The target is the N-terminal MTTase domain of tRNA-2-methylthio-N(6)-dimethylallyladenosine synthase from Chloroflexus aurantiacus. Its site is a mostly helical surface with an adjoining loop, where nonpolar side chains lie among acidic and basic ones.

Target sequence: RRYYVWTVGCQMNISDSERLEAALQGVGYSPATRPEDASFIVLNSCSVRASAEERILGKLGELVRVKRQHPDTRIVLWGCMVGPNNRSIFADQLPMVDHFVSPSAVDEVVALAPNPIY

Starting design, a 92-residue minibinder: GRLTAMEAQYSRFVARYIRRRAPEGHMGIAFPMIDMHMHFEPEELAEALSREELEDLYRIARRYAEEFLRDLSPEDQRRLLEFVEGVRRVAQ

All structures and binding changes here are computed predictions, not measurements. Each round makes one edit to the reference, the best design so far, and an edit is carried forward only where stated.

In round 1, E7K in the binder's first helix produces a large loss in predicted binding. The original glutamate rests against target V64 and forms a salt bridge with target R68. With lysine, the binder cannot be placed with confidence. A likely cause is the positive charge now facing an arginine.

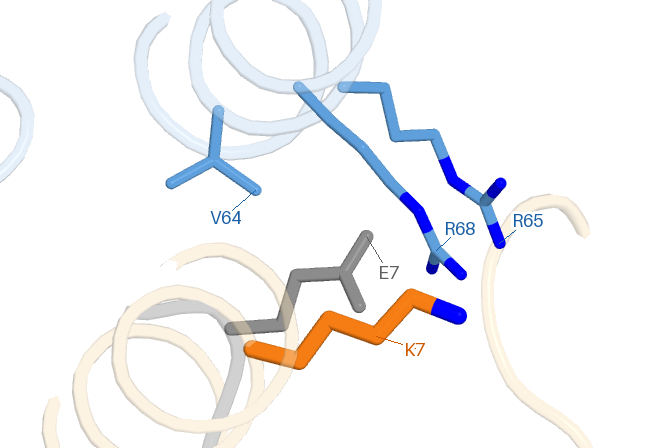
E7K laid onto the earlier design's pose near target V64, R65 and R68, with the old side chain gray, the new one orange and target residues blue. Dashes in these pictures mark polar contacts in a single prediction; the text goes by what most predictions agree on, which may be fewer bonds.

In round 2, M6I, also in the first helix, makes the design bind far worse in the model. Methionine lies against target V64, P95 and M96, while the variant has no reliable bound arrangement. Isoleucine is also nonpolar, but its shorter, branched shape may fit this patch poorly.

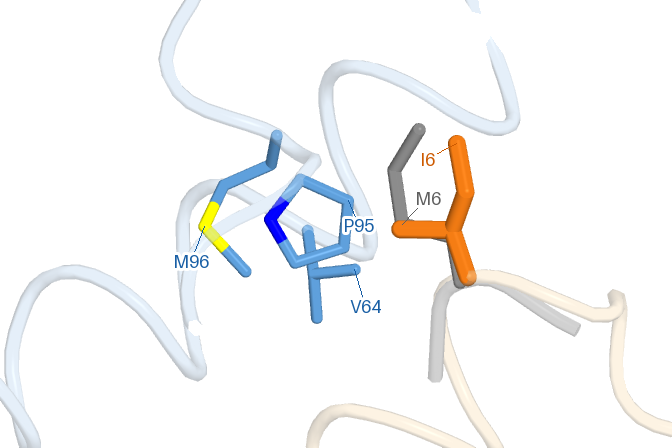
M6I beside target V64, P95 and M96.

Round 3 sets R2P against the reference, and the variant has a large predicted advantage. Arginine in the binder's N-terminal loop only grazes target R68, whereas the proline variant makes a backbone hydrogen bond to it. Removing a like charge and stiffening the loop could both contribute. R2P is carried forward.

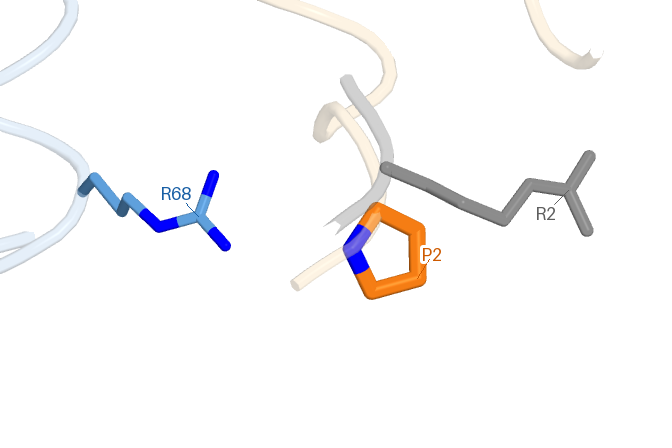
R2P next to target R68.

In round 4, S11L is a gain for predicted binding. Neither side chain at this first-helix position keeps steady contact with the target. Elsewhere, binder F31 now meets target R55 and binder F40 meets target G61. The effect may be indirect, perhaps through leucine's greater preference for helices. The reference becomes R2P/S11L.

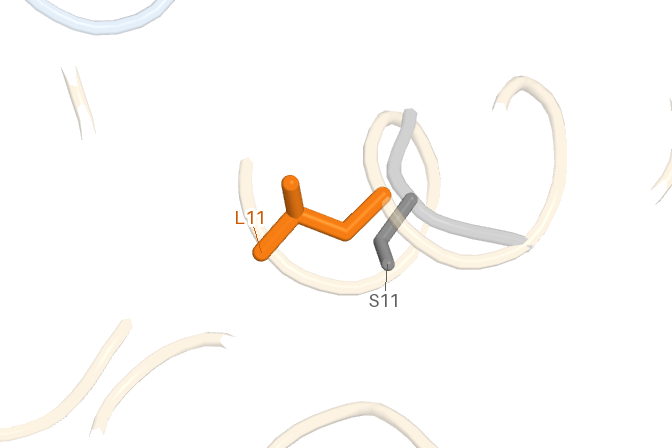
S11L, with no target residue close enough to draw.

In round 5, modelled binding deteriorates sharply after E7Q. In the current reference, binder E7 touches target V64 and forms salt bridges with both R65 and R68. Glutamine has nearly the same shape but yields no dependable complex, which suggests that the negative charge matters.

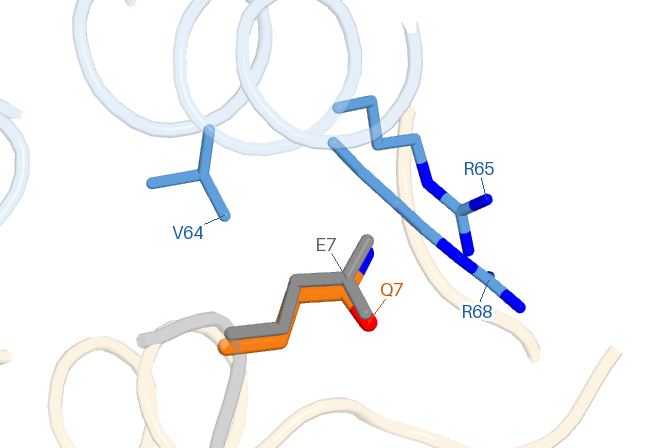
E7Q with target V64, R65 and R68.

In round 6, predicted binding after Y17R moves neither clearly up nor down. This first-helix tyrosine hydrogen-bonds to target E53 and lies against E53, E54 and L57. Arginine keeps the L57 contact and forms salt bridges with both glutamates, apparently a roughly even exchange.

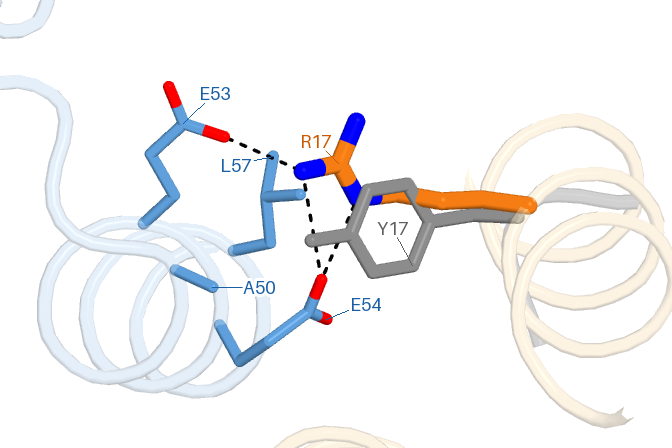
Y17R among target A50, E53, E54 and L57.

Introduced into the reference in round 7, E7L produces a large computed loss in binding. Leucine could in principle cover target V64, but it cannot replace the salt bridges to R65 and R68, and the binder's placement becomes uncertain. Nonpolar contact alone seems insufficient here.

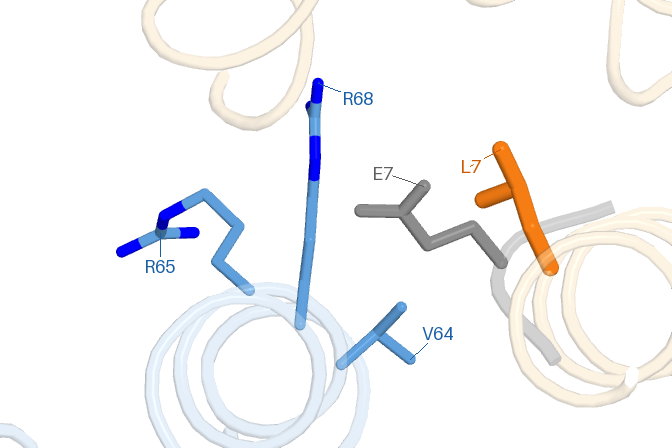
E7L near target V64, R65 and R68.

In round 8, E7D is predicted to make the design bind far worse. Aspartate keeps the salt bridges to target R65 and R68 but loses contact with V64. Binder G1 and F40 gain contacts with target R68 and V64, while binder F31, H39 and F40 lose their packing against target R55, R65 and G61, respectively. Charge alone seems insufficient too, perhaps because the shorter side chain forces the interface to shift.

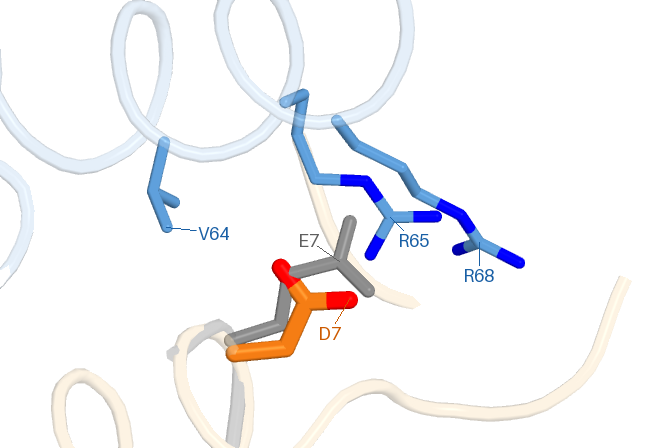
E7D facing target V64, R65 and R68.

Round 9 compares D35T with the reference, and the prediction is a tie. Both side chains, in the binder's second helix, sit against target G58. Binder F31 also gains contact there, while binder E7 loses its packing against target R68. The charge at position 35 appears dispensable.

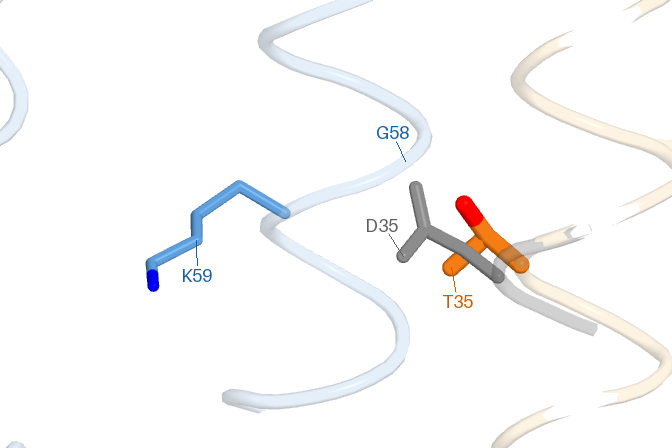
D35T beside target G58 and K59.

In round 10, H39Q is a large loss for predicted binding. The second-helix histidine covers target G61 and E62 and makes a backbone hydrogen bond to R65, and glutamine keeps only that bond. Binder P32 and M33 gain packing contacts, while binder E7, Y17 and F31 lose some. The lost cover and this wider rearrangement may together explain the drop.

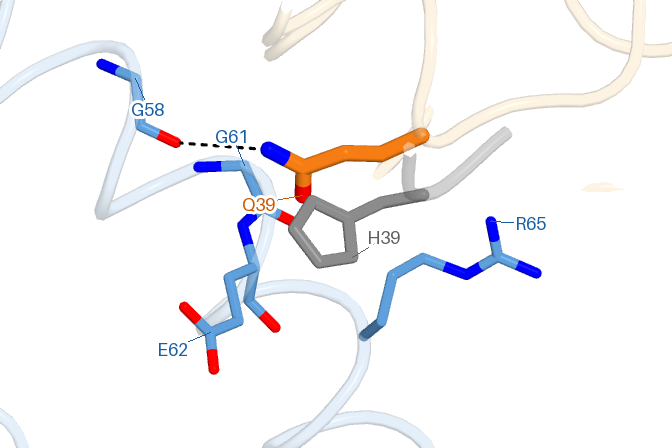
H39Q with target G58, G61, E62 and R65.

In round 11, computed binding deteriorates steeply after E7W. No trustworthy bound structure emerges. Tryptophan lacks the charge that pairs with target R65 and R68, and its bulk may be hard to accommodate beside V64.

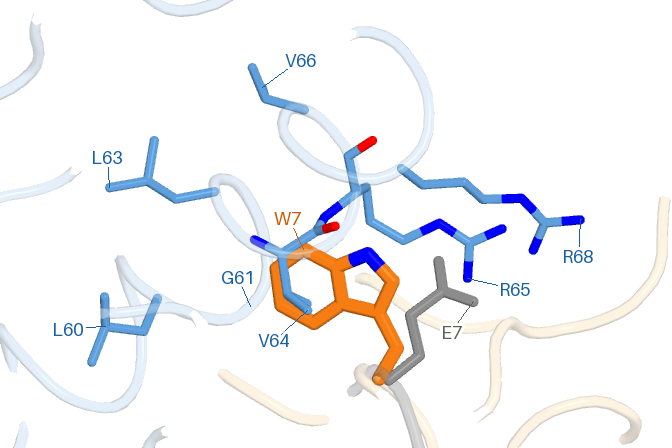
E7W laid onto the earlier design's pose, near target residues including G61, V64, R65 and R68.

In round 12, the model leaves binding about level after F40I. Phenylalanine, in the loop after the binder's second helix, rests on target G61 and R65, whereas isoleucine only brushes R65. Binder M6 gains contact with target K67, but binder P2 loses its hydrogen bond and binder H39 its packing against target R65. The contacts do not explain why this costs so little.

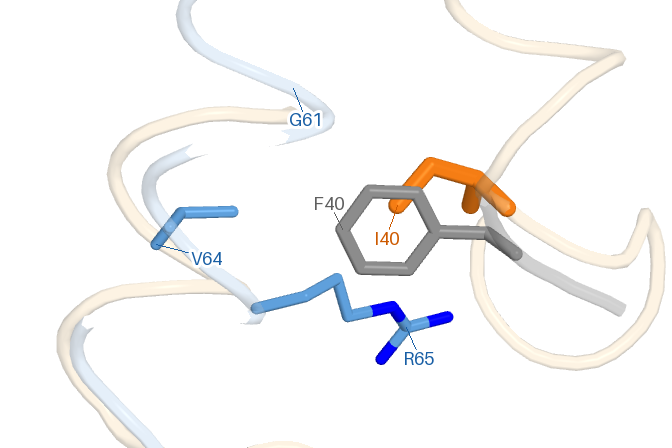
F40I near target G61, V64 and R65.

In round 13, P32L produces a gain in predicted binding. Proline in the second helix touches only target E54, while leucine also reaches L57. Binder H26 gains contact with target E54, although binder E7, F31 and H39 lose some packing. Added nonpolar contact and a more regular helix are both plausible reasons. The reference becomes R2P/S11L/P32L.

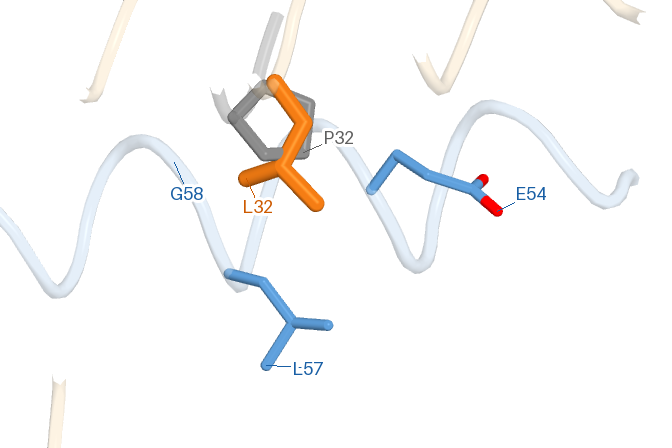
P32L with target E54, L57 and G58.

In round 14, L32R makes the design bind worse in the model. Arginine stays against target E54 and hydrogen-bonds to its backbone, but gives up L57. Binder Y17 and R21 lose their polar links to target E53, and binder M6 leaves target V64, though binder E7 regains packing against target R68. Despite the nearby acids, this position seems to favor nonpolar contact.

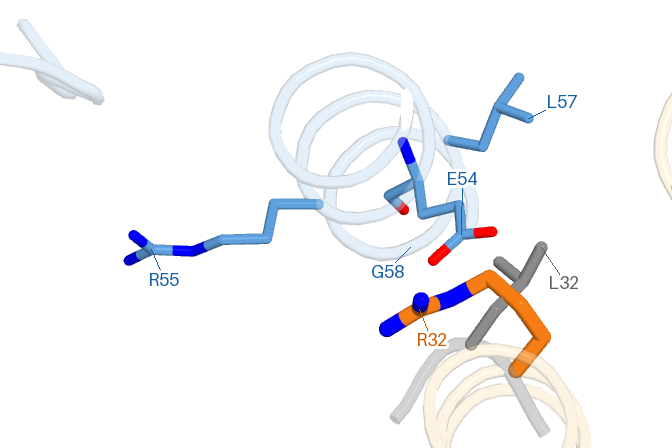
L32R beside target E54, R55, L57 and G58.

Round 15 weighs Y17I against the reference, and neither has a clear predicted advantage. Isoleucine drops the hydrogen bonds to target E53 and E54 and touches only L57, while binder M6 loses contact with target V64. Tyrosine, arginine and isoleucine all reach target L57, so that contact may matter more than the polar ones.

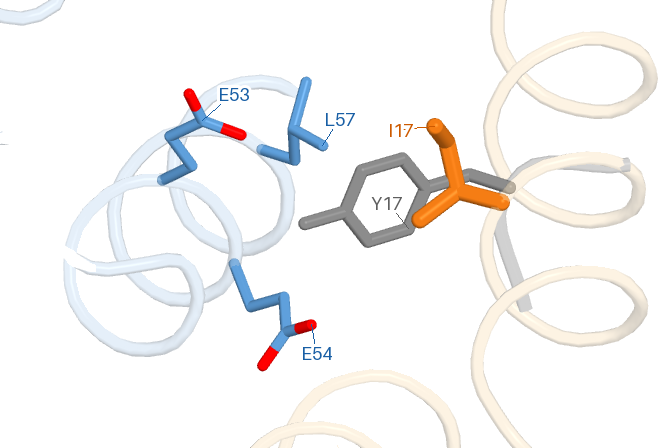
Y17I facing target E53, E54 and L57.

In round 16, G28K is neutral for modelled binding. Glycine in the second helix scarcely reaches target S51 and E54, and lysine settles against both. Binder H26 loses its contact with target E54, which may cancel any benefit.

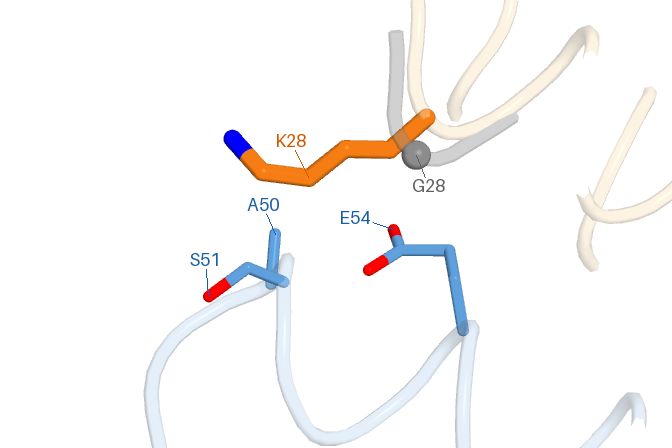
G28K near target A50, S51 and E54.

In round 17, predicted binding remains comparable after H39Q, now made in a reference containing L32. Glutamine here retains histidine's packing against target G61 and E62, as well as the backbone hydrogen bond to R65. The contrast with round 10 suggests that this packing matters, and that the rest of the binder determines whether glutamine can supply it.

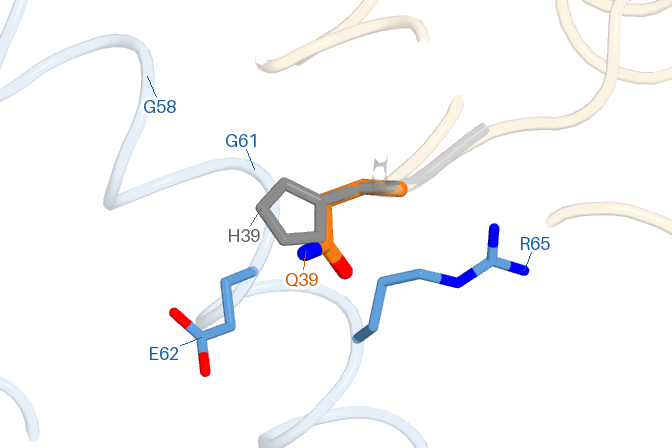
H39Q alongside target G58, G61, E62 and R65.

In round 18, computed binding hardly moves after H26I. The binder's loop histidine leans on target E54, which isoleucine only skims. A new backbone hydrogen bond between binder G28 and target S51 may compensate.

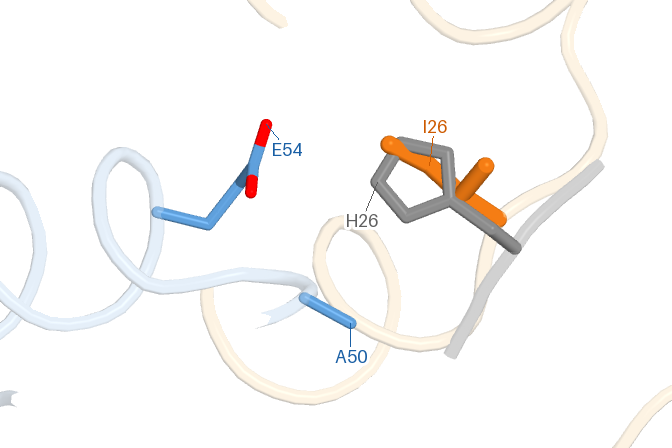
H26I next to target A50 and E54.

The best design in the series is R2P/S11L/P32L, which has a confidently modelled interface and is predicted to bind far better than the start.

Its sequence: GPLTAMEAQYLRFVARYIRRRAPEGHMGIAFLMIDMHMHFEPEELAEALSREELEDLYRIARRYAEEFLRDLSPEDQRRLLEFVEGVRRVAQ

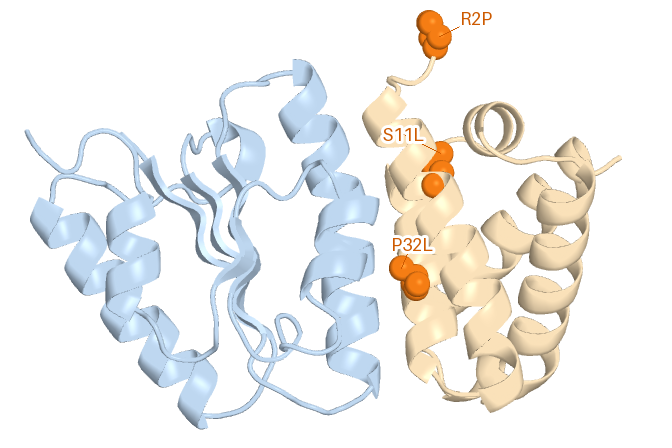
The whole final complex, with the target pale blue, the binder pale orange and the side chains changed by R2P/S11L/P32L as orange spheres.

The predictions favor a binder that covers the site's nonpolar middle and complements its basic edge. At that edge, binder position 7 calls for glutamate, which has both the charge for target R65 and R68 and the reach for V64. Proline is preferred to arginine at position 2, near target R68. Methionine at position 6 suits target V64, P95 and M96, and leucine at position 32 suits target L57. Leucine is also favored over serine at position 11, despite making no steady target contact. Binder Y10 and F13 cover much of the nonpolar surface, and binder R21 pairs with target E53 and E54, but no round tests these three.

Binder position 39 does best with a side chain that stays against target G61 and E62, which histidine does in both backgrounds tested. Positions 17, 26, 28, 35 and 40 tolerate the edits tried, without a predicted gain. The predictions argue against shortening, neutralizing or reversing the charge of binder E7, against isoleucine at position 6, and against trading the nonpolar contact at position 32 for arginine.